# Replacing residues in a minibinder against an HPt domain protein

The starting design was a 67-residue minibinder that laid two helices and their connecting loop against a mostly helical face of its target, an HPt domain-containing protein from Eubacteriales.

Target sequence: MSQRIVDIIGFKEDLGLDYDTLKDLYMVFVEELIQEREKVNSHVILHEVEIVRKSVHNIKGIASSYRAKLVFESARNLDVKLKLQVFEELNSFVRDLNKRIDEAVKEIKIYFSEQISS

Starting binder: SDEEDLKPPKITGAERPAYERFRRNVRRNVRDFLGDYLTKEDFDEASDKLTFRTARFRQRRARAAAQ

Computed backbone of the complex, before any changes:
């Protein structure tokens, strides 16, 4: 898997992190992405727009810190639509955000040698 | 939870120089990567959350190594 989705190596080198700290940080990032994704998916179905906006805001913030550019861009696009109250296309933007989160989670787990069991 | 990540950890005098250097590096990282797309409040929150979390991990690891 390409590291194009999450710049883990650049993150480690620019912040001067040892491997164990890097791993701890990225595993917490993975947990947060999964939790916020679940909140977005649940509350979009319930039309709870302000809760969705809070979760999307949180995803945008942590994606910027951990160098997950495509996750950030997807979250920002969704955030713009929510602010403009353009709900017609919401499912498409949520689907894109889910895709980018899943890709990022997979890339992070592969980098740290976590394997998907079959 | 997010509440712990938004509270600054206790930083000793011996830890202070490394902590402040790391804090500056985190803020530069967030600013250079996507700073133009964040409000000041969002930038501060994202930067502080990463800084505080990392400092706590380092303190925990240092404490475990001293065992």
């Amino acid at each position: 898997m390409s590291q194009r989705i999450v710049d883990i190596i650049g993150f480690k080198e620019d912040l001067g992190l040892d491997y164990d700290t890097l791993k701890d940080l990225y595993m917490v990032f993975v947990e947060e992405l999964i939790q916020e994704r679940e909140k977005v998916n649940s509350h979009v179905i319930l039309h709870e727009v302000e809760i969705v906006r809070k979760s999307v805001h949180n995803i945008k913030g942590i994606a910027s810190s951990y160098r997950a550019k495509l996750v950030f861009e997807s979250a920002r696009n969704l955030d713009v639509k929510l602010k403009l109250q353009v709900f017609e296309e919401l499912n498409s933007f949520v689907r894109d955000l889910n895709k980018r989160i899943d890709e990022a989670v997979k890339e992070i787990k592969i980098y740290f040698s976590e394997q998907i069991s079959s | 939870s997010d509440e712990e990540d938004l509270k600054p950890p206790k930083i000793t005098g011996a830890e202070r120089p490394a902590y402040e250097r790391f804090r500056r590096n985190v803020r530069r990282n967030v600013r250079d990567f996507l700073g133009d797309y964040l409000t000041k409040e969002d930038f501060d929150e994202a930067s502080d959350k990463l800084t505080f979390r990392t400092a706590r991990f380092r303190q925990r690891r240092a404490r475990a190594a001293a065992q």

The binder's first helix lay over target L15 and the stretch from S64 to K69, and the loop covered target F72. The second helix set L50 among target F11, L25 and Y66, while its R53 and R61 formed salt bridges with target E32 and D24. Nothing was measured in the lab: all structures and effects on binding are a model's predictions.

Each round made replacements in the parent, the best design so far, and only a variant that ranked better was carried forward.

## Round 1: S47Y

Binder S47, in the second helix, only grazed target S65. With tyrosine there, the design ranked far worse. Y47 found no lasting partner, and binder A46 and L50 both lost contact with target S65, suggesting that the bulky ring disturbed how the helix sat.

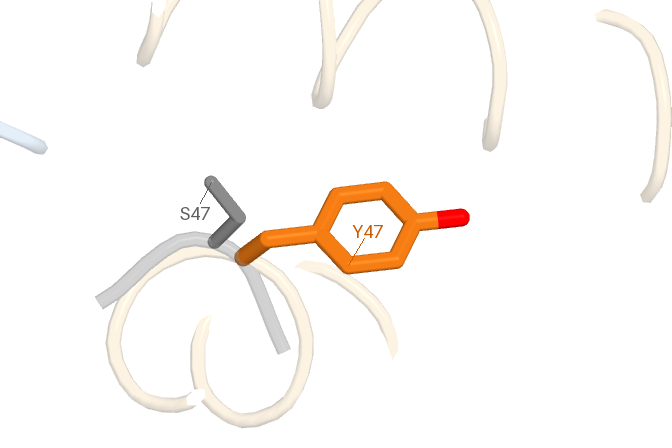
S47Y, with the old side chain gray and the new one orange; target residues, blue in close-ups, are too distant to appear here. Each close-up shows one of several predicted models, with close polar atoms joined by dashes; some don't hold up in repeat predictions, and the text doesn't count them.

## Round 2: D2R

Near the binder's N terminus, D2 sat close to the similarly negative target E36. Arginine ranked better, and this variant became the parent. R2 formed no stable contact, so the benefit probably came from removing a repulsion.

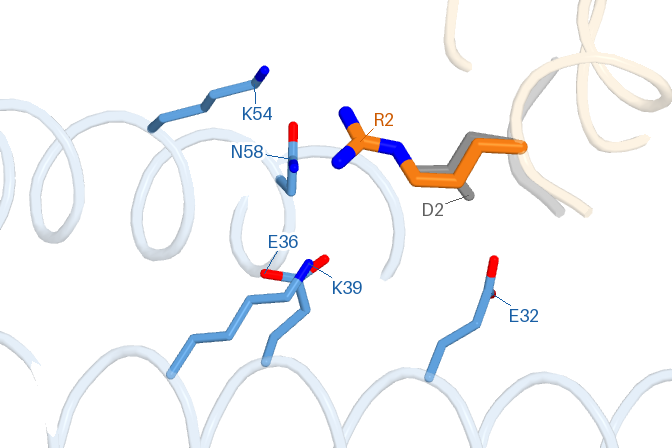
D2R with target E32, E36, K39, K54 and N58.

## Round 3: F33Y+L34E+T54S

In the parent, F33 rested against target S64, R67 and K69, L34 against target F72, and T54 against target L25. The triple replacement ranked far worse.

The binder shifted: Y33 moved onto target F72, E34 had no steady partner, and Y37 left target F72 and R76, although S54 still met target L25. A charge beside an aromatic patch may have been costly, but the replacements were not separated.

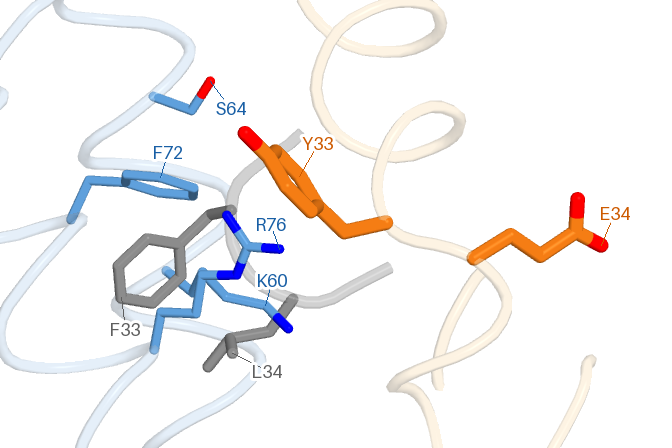
F33Y+L34E with target K60, S64, F72 and R76, the old binder overlaid on the new pose.

## Round 4: R58L

Binder R58, in the second helix, brushed target L15, G16 and L17. Leucine left the ranking about where it was. It leaned on target T21, while polar contacts elsewhere came and went, perhaps cancelling out.

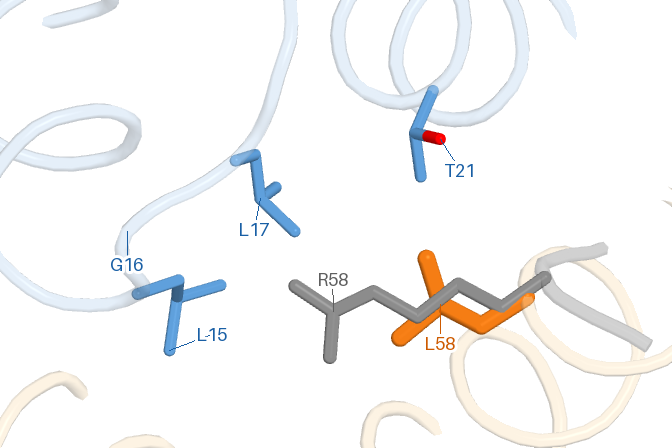
R58L beside target L15, G16, L17 and T21.

## Round 5: R31K

R31, in the binder's first helix, had no regular contact with the target. The lysine variant ranked about the same. K31 had none either, as might be expected of a replacement that kept both charge and flexibility.

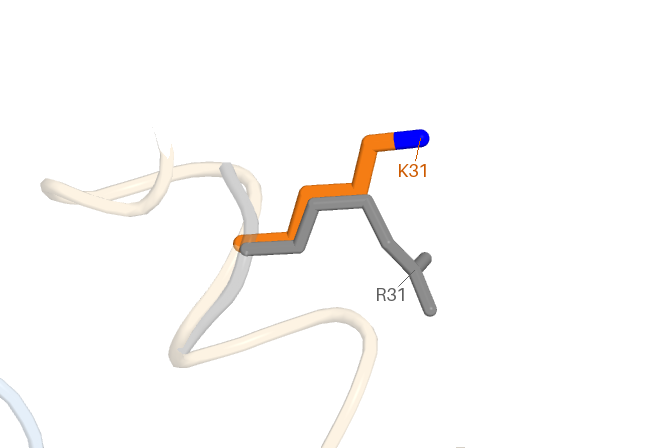
R31K, with no target residue near enough to draw.

## Round 6: F33Y

Binder F33, lying against target S64, R67 and K69, was now replaced alone. Tyrosine ranked better and joined D2R in the parent.

Y33 kept only target R67, and binder A46 lost its backbone hydrogen bond to target S65, so the contacts do not explain the gain. The result does point to L34E, T54S or the combination as the trouble in round 3.

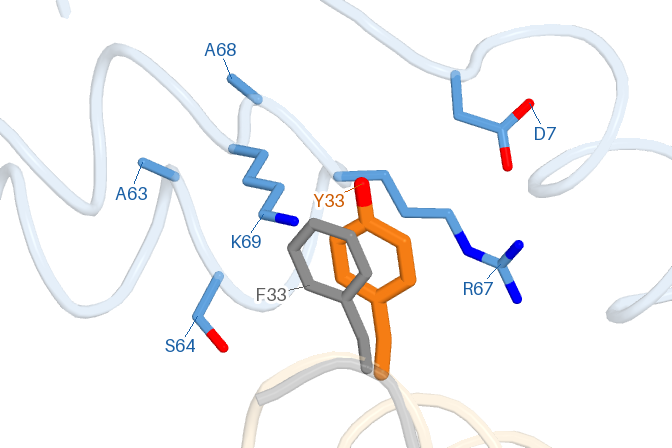
F33Y among target D7, A63, S64, R67, A68 and K69.

## Round 7: R61K

Late in the second helix, binder R61 touched target D20, hydrogen-bonded to T21 and formed a salt bridge with D24. Swapping in lysine made the design rank worse. K61 kept target D20 and T21 but paired with D18 instead of D24, apparently a poorer arrangement in this parent.

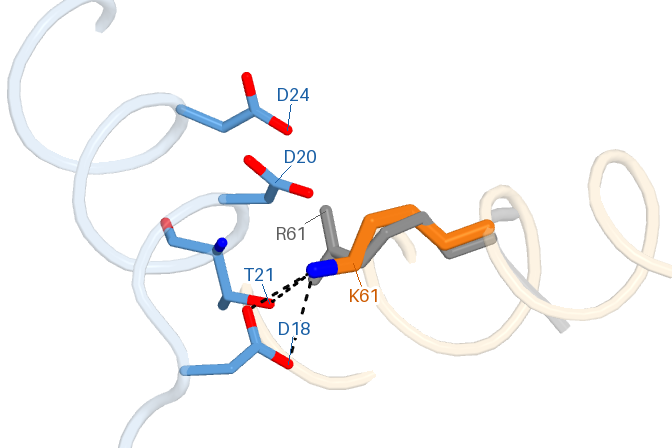
R61K with target D18, D20, T21 and D24.

## Round 8: V30Y+F57Y+R61S

Binder V30 lay against target S65, F57 covered target D24, L25 and V28, and R61 engaged target D20, T21 and D24. Together, the replacements ranked far worse.

Y30 added a hydrogen bond to target S64, but Y57 lost target V28 and S61 held on to nothing. Serine's short reach and missing charge are plausible causes, though either tyrosine could have contributed.

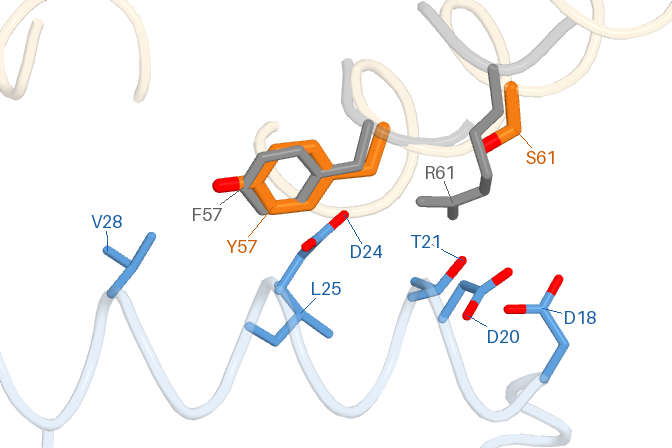
F57Y+R61S with target D18, D20, T21, D24, L25 and V28.

## Round 9: T54V

Binder T54 sat against target L25. Valine, similar in shape but lacking the hydroxyl, ranked worse. It still touched that leucine, while elsewhere binder N25 lost a hydrogen bond to the backbone of target D14 and other hydrogen bonds formed. These mixed changes offer no clear explanation.

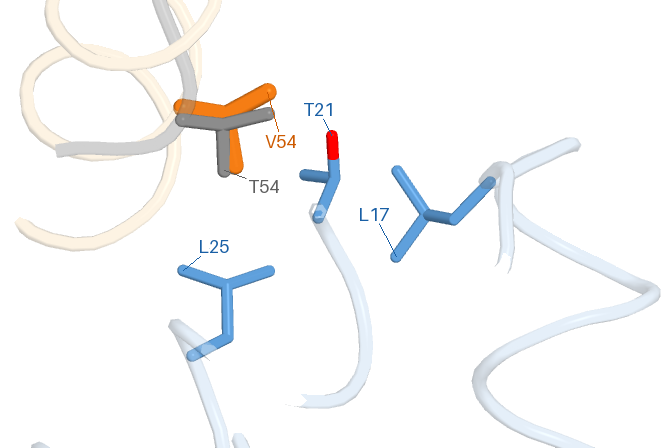
T54V near target L17, T21 and L25.

## Round 10: V26A

From the first helix, binder V26 pressed against target L15. Trimming it to alanine gave a design that ranked worse. A26 scarcely reached the leucine, so the cost probably lay in lost hydrophobic contact, which new hydrogen bonds elsewhere did not offset.

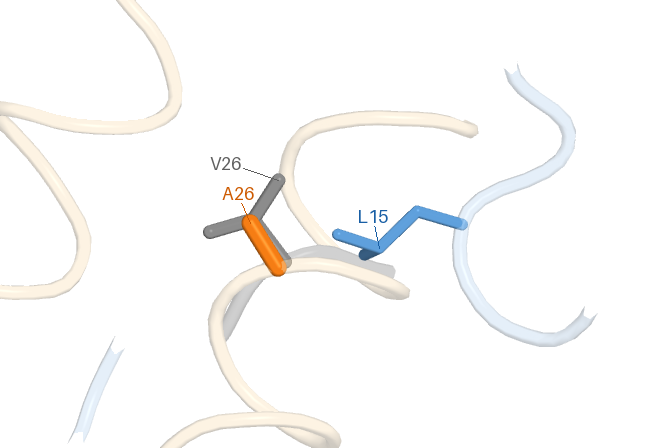
V26A beside target L15.

## Round 11: L50F

Binder L50 nestled among target F11, L25 and Y66. The phenylalanine variant ranked far worse. The ring additionally reached target L15 and S65, but binder V26 came off target L15 and binder K49 lost its salt bridge to target E32. The larger side chain may have wedged neighboring parts of the interface apart.

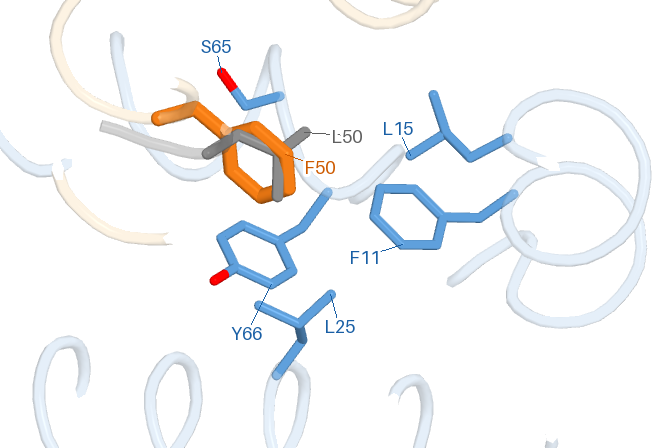
L50F among target F11, L15, L25, S65 and Y66.

## Round 12: F22L+Y33F+L34A

Binder F22 touched target L17, Y33 touched target R67, and L34 lay across target S64, K69 and F72. This combination ranked better and became the parent, keeping D2R and undoing F33Y.

L22 had no steady partner, but F33 spread over target S64, R67, A68, K69 and F72, and A34 retained target S64 and F72. Binder N29 and A46 regained hydrogen bonds with target S65. Alanine may have made room for the neighboring ring, although no single replacement can take the credit.

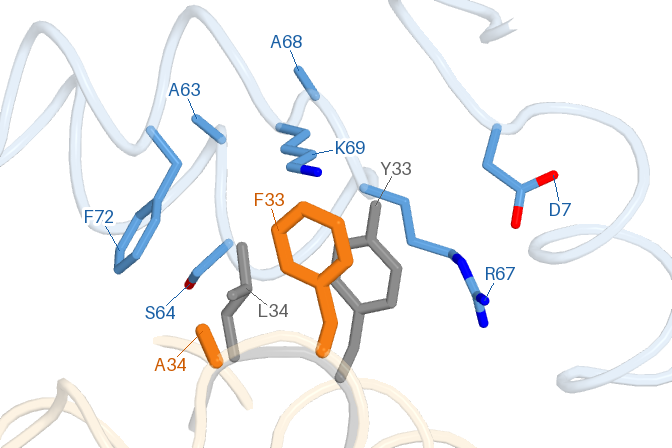
Y33F+L34A with target S64, R67, A68, K69, F72 and their neighbors.

## Round 13: R61K

In the new parent, R61 still contacted target D20, T21 and D24. This time lysine ranked about the same, and arginine stayed. K61 held only a salt bridge to target D18. Set beside round 7, this suggests that the cost of changing partners depended on the rest of the binder.

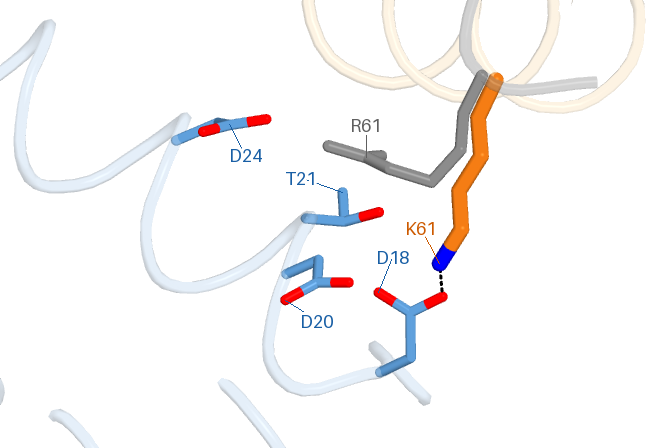
R61K beside target D18, D20, T21 and D24.

## Round 14: D36P

D36, in the binder's connecting loop, made no persistent target contact. Proline brought no real change in rank. It too stayed clear of the target, and the loop presumably accommodated its restricted backbone.

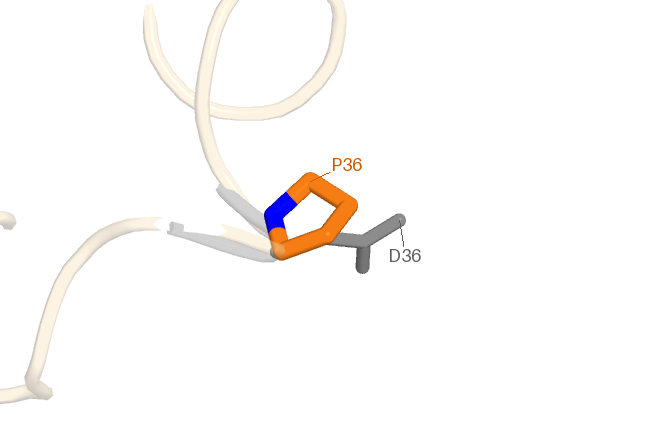
D36P, with no target residue within drawing distance.

## Round 15: E45P

Binder E45, in the second helix, hydrogen-bonded to target H57. Here proline ranked far worse, and the binder could not be placed on the target with confidence. Proline lacks the backbone NH that helical hydrogen bonding needs, so it probably disrupted this helix.

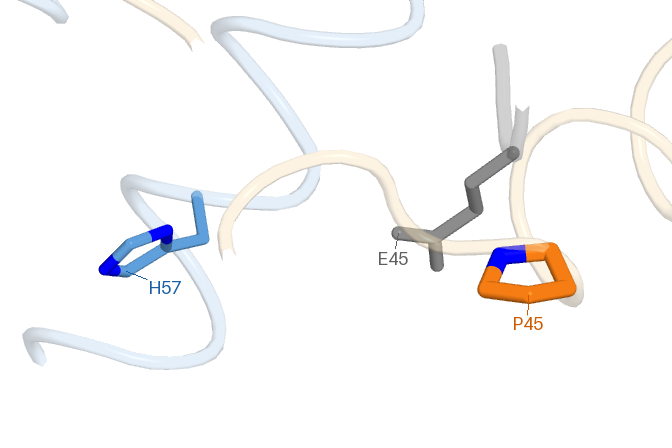
E45P with target H57.

## Round 16: D42E

Binder D42 formed a salt bridge with target K60. Lengthening it to glutamate left the design roughly level with the parent. E42 kept the bridge and hydrogen-bonded to target H57, but also approached the negative target D79, which may have cancelled any benefit.

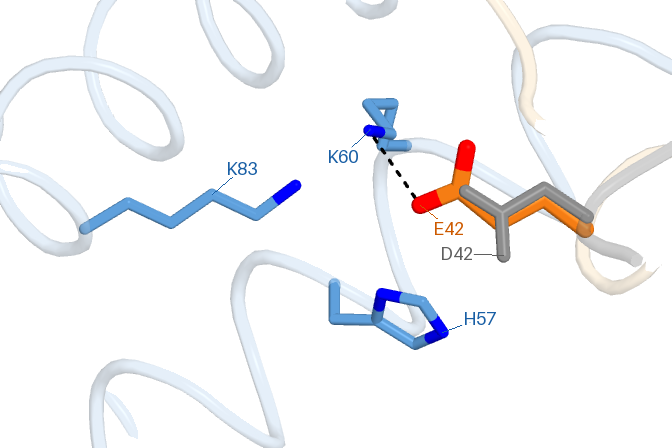
D42E with target H57, K60 and K83.

## Round 17: L38Q+A46T+L50F

Binder L38 rested on target F72, the A46 backbone hydrogen-bonded to target S65, and L50 contacted target F11, L15, L25, S65 and Y66. The variant ranked worse.

Q38 let go of target F72, T46 met target G61, and F50 kept the leucine's partners. Binder V26, N29 and V30 lost packing contacts, consistent with the crowding suspected in round 11, though all three replacements may have played a part.

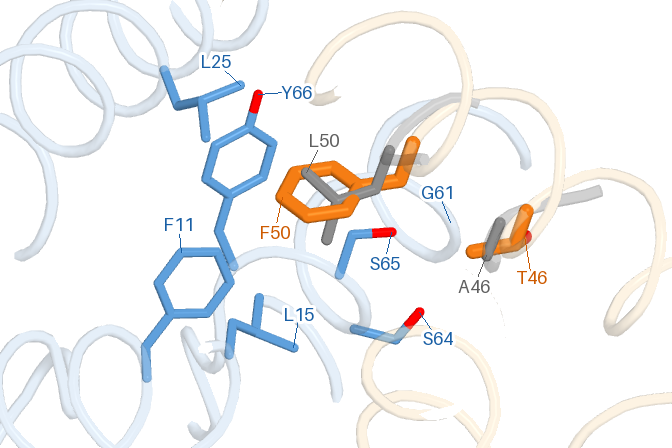
A46T+L50F with target F11, L15, L25, G61, S64, S65 and Y66.

## Round 18: N25K

Binder N25 made only glancing contact with target D14 and L15. With lysine, the ranking was essentially unchanged. K25 settled against target L15 while binder L50 lost it, possibly an even trade.

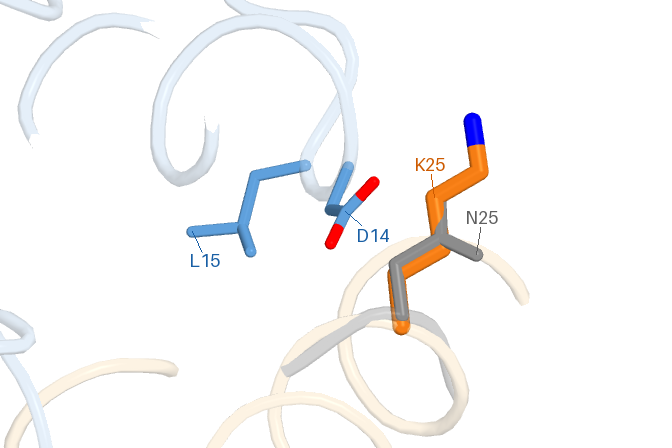
N25K beside target D14 and L15.

## The resulting design

The best design was the round 12 variant, differing from the start by D2R+F22L+L34A. It ranked far better than the start, with a confidently predicted interface.

Final binder: SREEDLKPPKITGAERPAYERLRRNVRRNVRDFAGDYLTKEDFDEASDKLTFRTARFRQRRARAAAQ

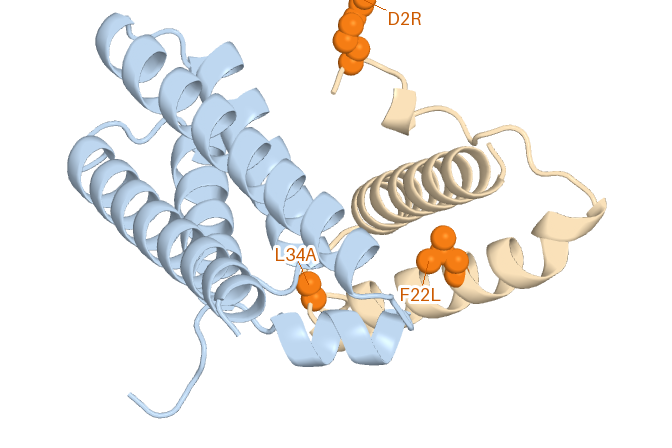
The final complex, with the target pale blue, the binder pale orange and side chains that differ from the start as orange spheres.

## What this target wants from a binder

The predictions favor a hydrophobic center with closely fitted side chains: binder L50 among target F11, L25 and Y66, V26 against target L15, and T54 and F57 over target L25. Toward target F72, they favor an aromatic residue at binder position 33 and a nonpolar one at 34, supported in the best design by Y37 and L38.

Around that center, the modelled interface paired opposite charges: binder K49 and R53 with target E32, R61 with target D24, and D42 with target K60. Arginine was the safer choice at 61, while binder positions 25, 31, 36, 42 and 58 tolerated the replacements tried.

The predictions argue against an acidic residue at binder position 2, aromatic bulk at 47 or 50, alanine at 26, valine at 54 and proline at 45. Less certainly, since they were only tried in combinations, glutamate at 34 and serine at 61 also look worth avoiding.